# Substitutions in an antibody Fv directed at PqqD

PqqD is a bacterial peptide chaperone in pyrroloquinoline quinone biosynthesis. The site considered here spans a helical surface, adjoining strands and loops, and the C-terminal tail.

Target sequence: MEISPVPNDGAAADPAATPRPTPPAVPPSGHPALSRHVRMRFDRTRERYVLLGPESVIVLNPTGADILGLCDGQRTVSDVAAELQGRYDRVVDDEVATFLARLVANRCVEIDDGP

Starting Fv: VH: QVQLQQSAAELARPGASVKMSCKASGYNFKHLTIHWVKQRPGQGLEWIGYIIISRGRAEYNQNFKDKTTLTADKSSSTAYMQLNSLTSEDSAVYYCARLPKASSVDYWGQGTLVTVSA VL: DIVLTQSPASLAVSLGQRATISCRASESVSLPSFNYLNWFQQTPGQPPKLLIYGASNLASGVPARFSGSGSGTDFSLNIHPMEEDDTAMYFCQQNLLKPYTFGGGTKLEIK

Structures and effects on binding alike are plausible estimates from computation, and none is measured. Residues are numbered sequentially along each chain, without an antibody numbering scheme. Each round modifies the running best, initially the starting Fv.

## Round 1

Heavy-chain Ile52→Phe, Lys101→Tyr and Ala102→Ser are examined together, and the predicted result is a large loss in binding. In CDR-H3, Lys101 originally hydrogen-bonds to the target's Gly69 backbone and lies against Asp72, while the other two residues only graze the target. The variant cannot be placed reliably, so its contacts offer no explanation, and it is discarded.

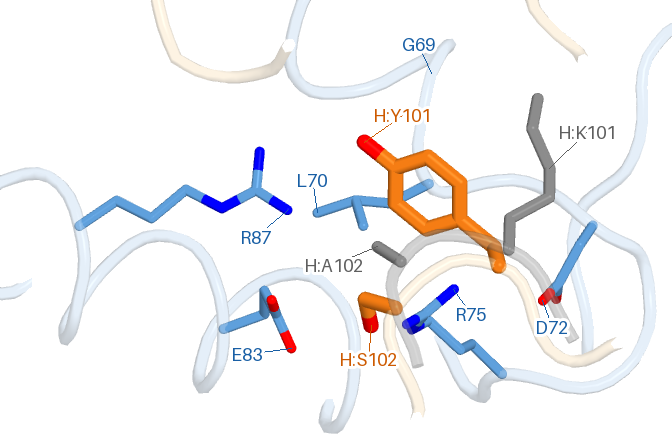
Heavy-chain Lys101→Tyr and Ala102→Ser overlaid on the earlier pose near target Gly69, Asp72 and Arg75, with old side chains gray, new ones orange and target residues blue. Each close-up shows one of several predicted models, with close polar atoms joined by dashes; the text goes by what most predictions agree on, which may be fewer bonds.

## Round 2

The binder is modified through heavy-chain Ile52→Phe and light-chain Tyr36→Phe, and its predicted affinity rises. In CDR-H2, the larger Phe52 rests against target Ala33 and Gly73, where isoleucine only brushes Gly73. In CDR-L1, Phe36 still touches target Gly69 but lacks the hydroxyl that bonded to its backbone. Added nonpolar contact may outweigh the lost bond. Both substitutions are carried forward.

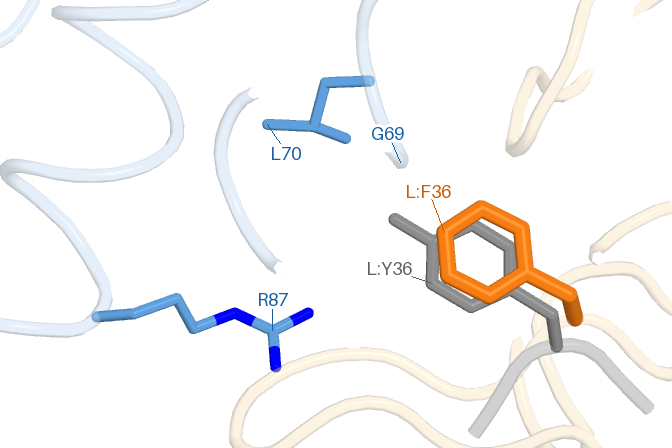
Light-chain Tyr36→Phe beside target Gly69, Leu70 and Arg87.

## Round 3

After heavy-chain His31→Asn and light-chain Phe34→Trp, the binder is expected to bind far more loosely. Heavy-chain His31 hydrogen-bonds to target Asp112 and the Asp113 backbone, while Phe34 nestles among the target's helical Asp66, Leu70, Glu83, Leu84 and Arg87. Asparagine may be too short or tryptophan too bulky, but no dependable complex emerges to decide between them.

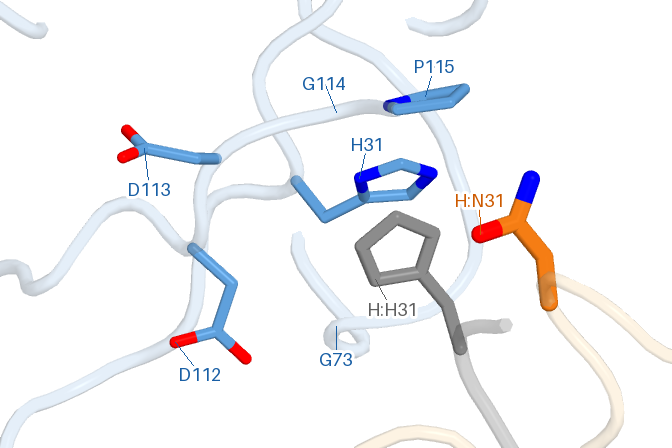
Heavy-chain His31→Asn near target His31, Asp112 and Asp113.

## Round 4

Relative to the running best, light-chain Leu31→Phe with Phe34→Asn is predicted to bind far worse. Leu31, in CDR-L1, occupies a hydrophobic patch formed by target Met40, Tyr49 and Ala65. A rigid ring might crowd it, while asparagine gives up Phe34's broad nonpolar face. The variant's placement is uncertain, and neither change is kept.

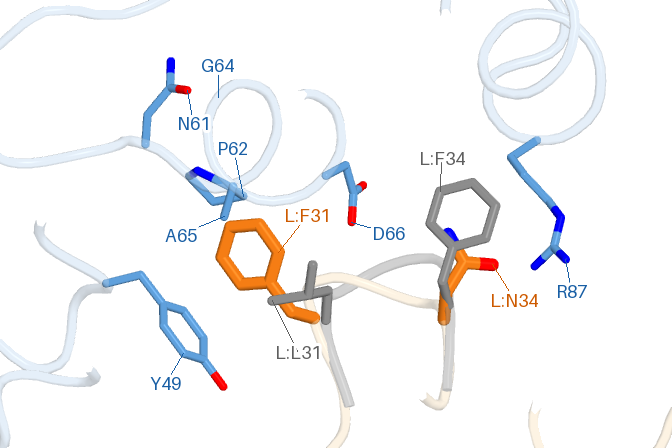
Light-chain Leu31→Phe and Phe34→Asn overlaid on the earlier pose near target Tyr49, Ala65 and Arg87.

## Round 5

Heavy-chain Lys101→Tyr and Ala102→Ser are examined again, and the computed result is a gain over the running best. Tyr101 lies against target Gln74 and Arg75, keeping the backbone bond to Arg75 that position 102 now loses. The binder shifts, bringing heavy-chain His35 and Tyr50 onto target Gln74, and both substitutions are retained.

This design differs from that of round 1 only by light-chain Tyr36→Phe, so removing that hydroxyl matters greatly in this combination, perhaps by permitting the shift.

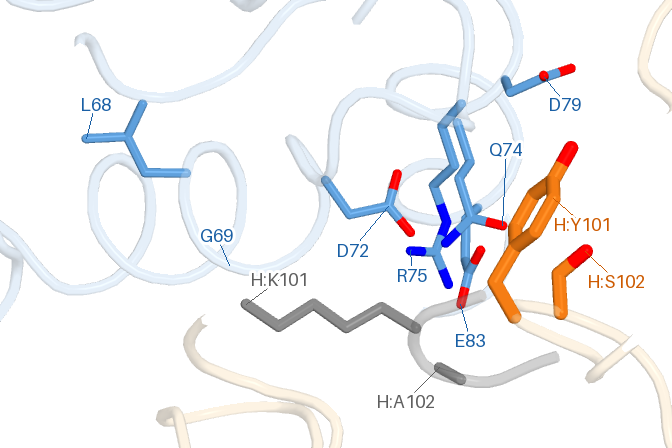
Heavy-chain Lys101→Tyr and Ala102→Ser beside target Gln74, Arg75 and Glu83.

## Round 6

With heavy-chain Thr33→Val and light-chain Lys98→Tyr, modelled affinity holds about steady. Val33, in CDR-H1, still touches target Gln74 but loses threonine's hydrogen bond to it. Tyr98, in CDR-L3, keeps a bond to the target's Asp72 backbone, rests against that residue and adds a bond to Gln74, as does light-chain Tyr100. Gains and losses may cancel, and the running best stands.

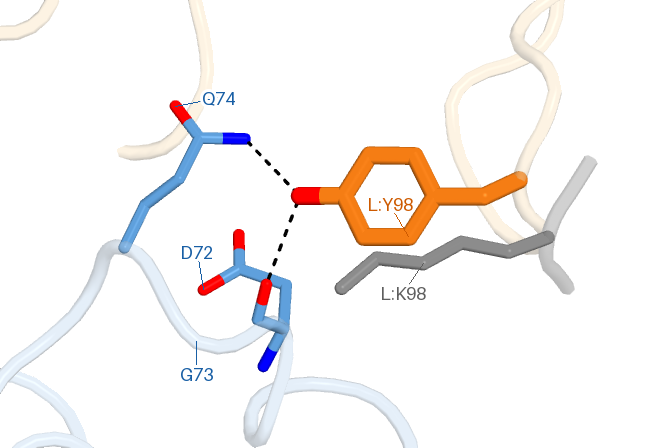
Light-chain Lys98→Tyr beside target Asp72, Gly73 and Gln74.

## Round 7

After heavy-chain Ser102→Tyr with light-chain Leu31→Tyr and Ser33→Gly, much looser binding is predicted. Ser33 hydrogen-bonds to target Asp66 and Arg87, and glycine would remove its hydroxyl and make the loop more flexible. The tyrosines add bulk near target Arg75 and Met40, respectively. Without a credible pose the cause is unresolved, and the variant is dropped.

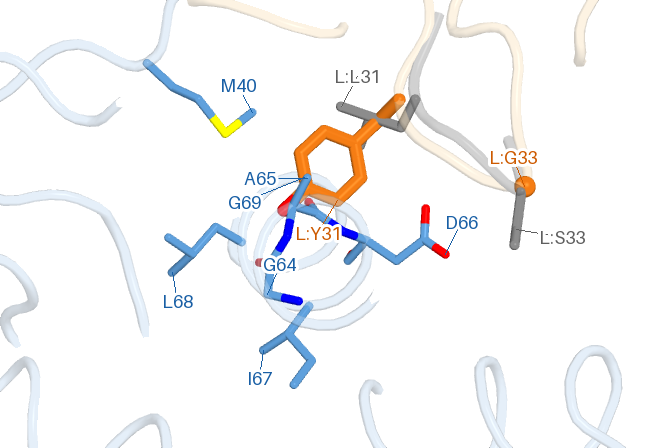
Light-chain Leu31→Tyr and Ser33→Gly overlaid on the earlier pose near target Met40, Ala65 and Asp66.

## Round 8

Relative to the running best, heavy-chain Thr33→Val and Ile53→Leu with light-chain Lys98→Tyr are predicted to improve binding. Val33 and Tyr98 meet target Gln74 and Asp72 as in round 6, leaving Ile53→Leu as the distinguishing change. Neither residue at this CDR-H2 position touches the target consistently, so its contacts do not explain the gain; an effect on loop shape is possible. All three are carried forward.

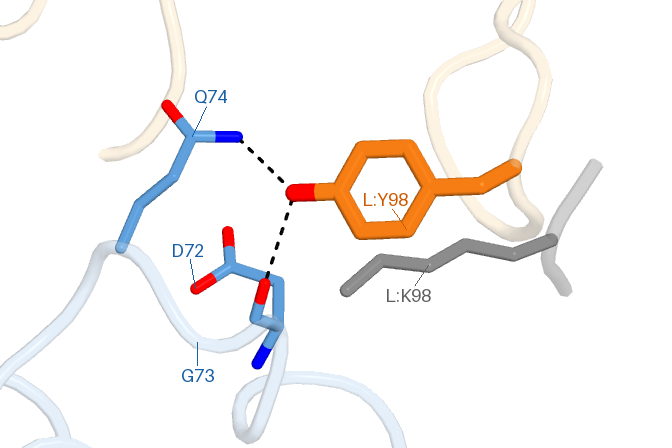
Light-chain Lys98→Tyr with target Asp72, Gly73 and Gln74.

## Round 9

For light-chain Pro32→Phe with Phe34→Gly, the predicted result is a large loss. Pro32 fits against target Tyr49, Pro62, Ala65 and Asp66, and presumably stiffens CDR-L1. Replacing it while deleting the nearby ring could cost both shape and buried surface. No convincing complex is obtained, and the running best stays.

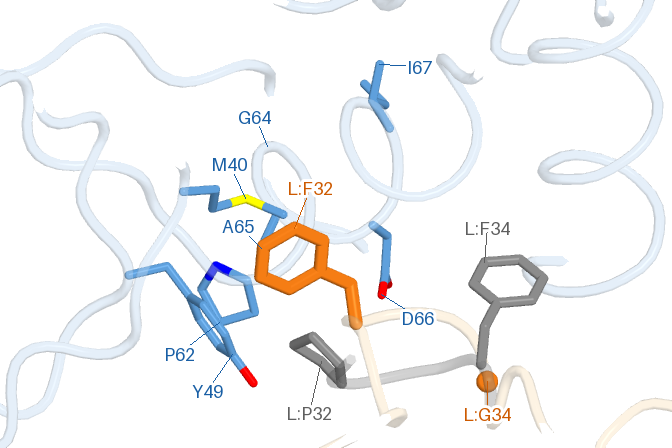
Light-chain Pro32→Phe and Phe34→Gly overlaid on the earlier pose near target Tyr49, Pro62 and Asp66.

## Round 10

The binder is modified through light-chain Ser30→Met and Tyr100→Leu, and its computed affinity falls sharply. Ser30 only skims target Tyr49, whereas Tyr100 gives target Gln74 a hydrogen bond that leucine's side chain cannot supply. That loss is a plausible cause, although the pose is indeterminate and methionine may contribute.

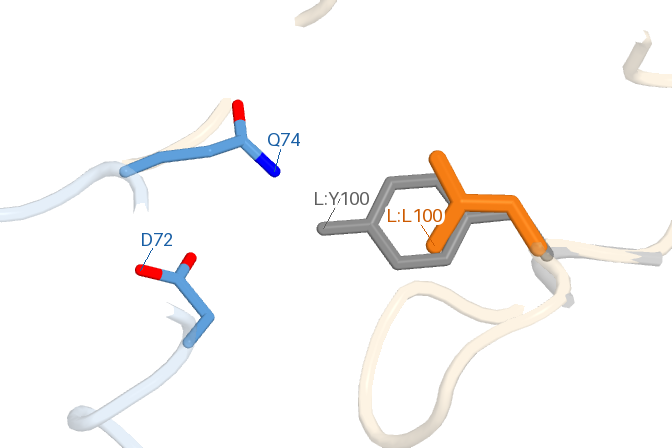
Light-chain Tyr100→Leu overlaid on the earlier pose near target Asp72 and Gln74.

## Round 11

After heavy-chain Arg55→Tyr and light-chain Phe34→Pro, binding is expected to be far weaker. Arg55, in CDR-H2, forms a salt bridge with target Asp112, bonds to the Asp113 backbone and touches Pro115. Tyrosine lacks the charge that suits this acidic tail, and proline is unlikely to fill Phe34's space. The variant has no well-defined placement and is set aside.

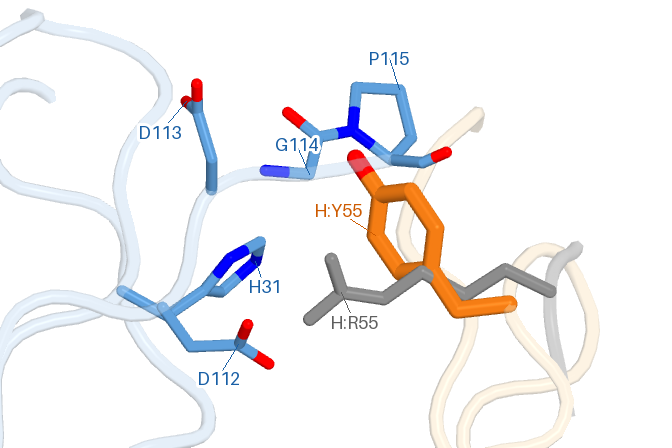
Heavy-chain Arg55→Tyr overlaid on the earlier pose near target Asp112, Asp113 and Pro115.

## Round 12

Against the running best, heavy-chain Phe52→Ile with light-chain Phe34→Trp and Tyr98→Ser is predicted to bind far worse. Phe52 by now lies against target His31 and Gln74, and Tyr98 reaches target Asp72 and Gln74. Smaller replacements may leave gaps, while tryptophan may again crowd the helices, though no reliable structure confirms either.

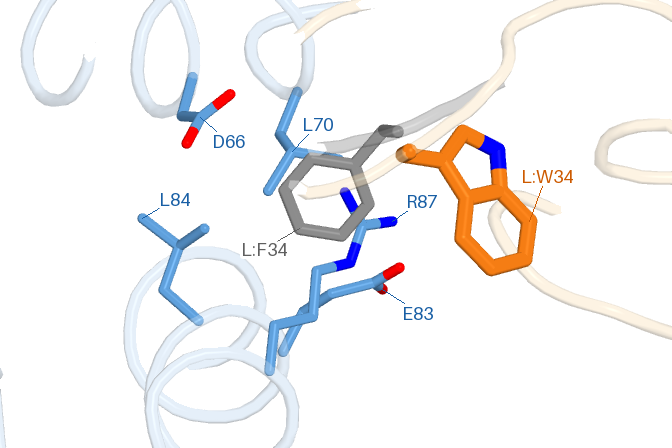
Light-chain Phe34→Trp among target Asp66, Leu70, Glu83, Leu84 and Arg87.

## Round 13

Light-chain Leu31→Glu, Pro32→Ala and Tyr100→Leu are examined, and the modelled result is a large loss. Glutamate would bring charge to the hydrophobic patch at target Met40 and Tyr49, alanine offers less surface than proline, and leucine forfeits the bond to target Gln74. With the pose unresolved, any of these could be responsible.

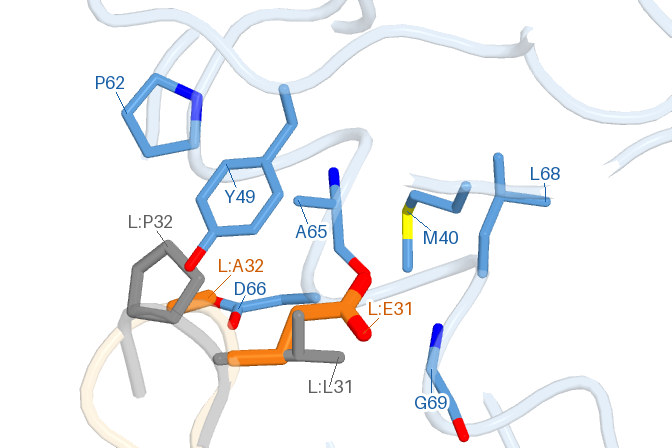
Light-chain Leu31→Glu and Pro32→Ala overlaid on the earlier pose near target Met40, Tyr49 and Asp66.

## Round 14

Heavy-chain Val33→Thr and Tyr101→Lys restore two starting residues, and predicted affinity falls steeply. Lys101 returns to target Gly69 and Asp72, the binder shifts, and heavy-chain His35 and Tyr50 lose their contacts with target Gln74. Thr33 touches Gln74 without regaining its hydrogen bond. This mirrors round 5 and suggests, without isolating it, that Tyr101 supports the arrangement around Gln74.

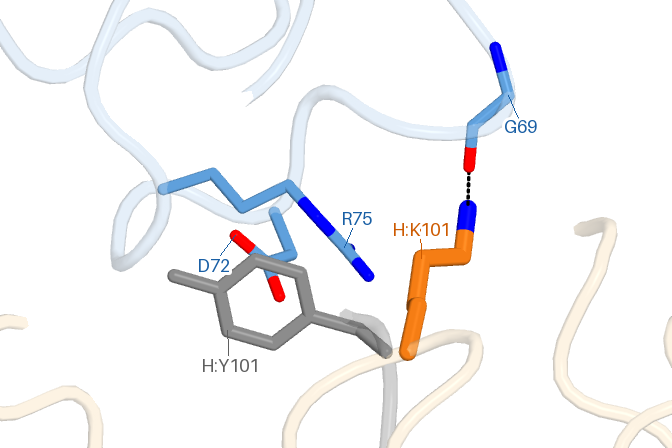
Heavy-chain Tyr101→Lys near target Gly69, Asp72 and Arg75, with the old binder overlaid on the new pose.

## Round 15

After heavy-chain Tyr50→Asn and Tyr101→Asp, the binder is expected to bind more loosely. Asn50 does not maintain tyrosine's contact with target Gln74. Asp101 loses the contacts with target Arg75 and sits near Asp72, where like charges presumably repel. The binder shifts, and neither substitution is kept.

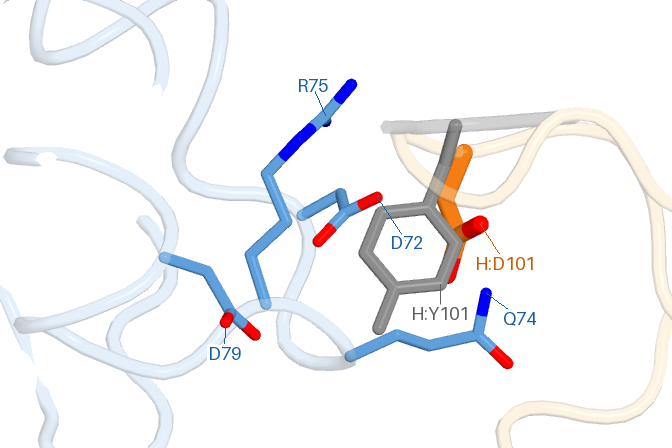
Heavy-chain Tyr101→Asp near target Asp72, Gln74 and Arg75.

## Round 16

Relative to the running best, heavy-chain Tyr101→His with light-chain Phe36→Trp and Tyr98→Phe is predicted to bind worse. His101 hydrogen-bonds to target Gly69, Asp72 and Arg75, and Trp36 stays against Gly69 and Leu70. However, the pose changes: Phe98, lacking a hydroxyl, moves to target Arg39 and Arg41, while heavy-chain His35 and Tyr50 release Gln74. The new bonds apparently fail to compensate.

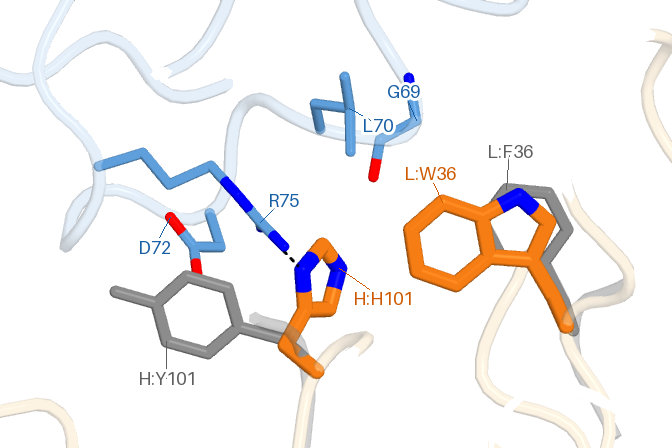
Heavy-chain Tyr101→His and light-chain Phe36→Trp near target Gly69, Leu70, Asp72 and Arg75, with the old binder overlaid on the new pose.

## What the predictions favor

The best design is that of round 8, predicted to bind far better than the starting Fv. It carries heavy-chain Thr33→Val, Ile52→Phe, Ile53→Leu, Lys101→Tyr and Ala102→Ser, with light-chain Tyr36→Phe and Lys98→Tyr.

Final Fv: VH: QVQLQQSAAELARPGASVKMSCKASGYNFKHLVIHWVKQRPGQGLEWIGYIFLSRGRAEYNQNFKDKTTLTADKSSSTAYMQLNSLTSEDSAVYYCARLPYSSSVDYWGQGTLVTVSA VL: DIVLTQSPASLAVSLGQRATISCRASESVSLPSFNFLNWFQQTPGQPPKLLIYGASNLASGVPARFSGSGSGTDFSLNIHPMEEDDTAMYFCQQNLLYPYTFGGGTKLEIK

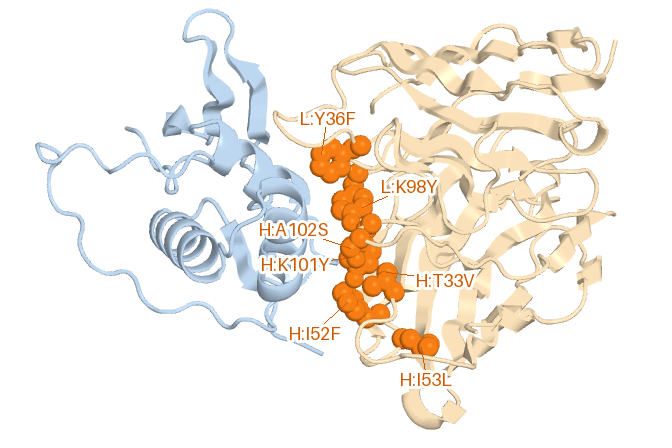
The final complex, with the target pale blue, the binder pale orange and side chains that differ from the start as orange spheres.

The predictions favor surrounding the target's Asp72–Arg75 loop with aromatic and hydrogen-bonding side chains. Heavy-chain Val33, Tyr50 and Phe52 lie against target Gln74, heavy-chain His35 and light-chain Tyr98 and Tyr100 hydrogen-bond to it, and heavy-chain Tyr101 covers target Arg75. The positive charges of heavy-chain Arg55 and Arg57 complement target Asp112, while heavy-chain Leu53 seems to help indirectly.

On the helices and neighboring strands, they favor close-fitting nonpolar residues, namely light-chain Leu31, Pro32, Phe34 and Phe36, with Ser33 bonding to target Asp66. Every variant replacing light-chain Leu31, Pro32, Phe34 or Tyr100 fares far worse, although none of these positions is changed alone. The predictions therefore argue against resizing these side chains, placing negative charge beside target Met40 or Asp72, and trading away the contacts around target Gln74 for hydrogen bonds elsewhere.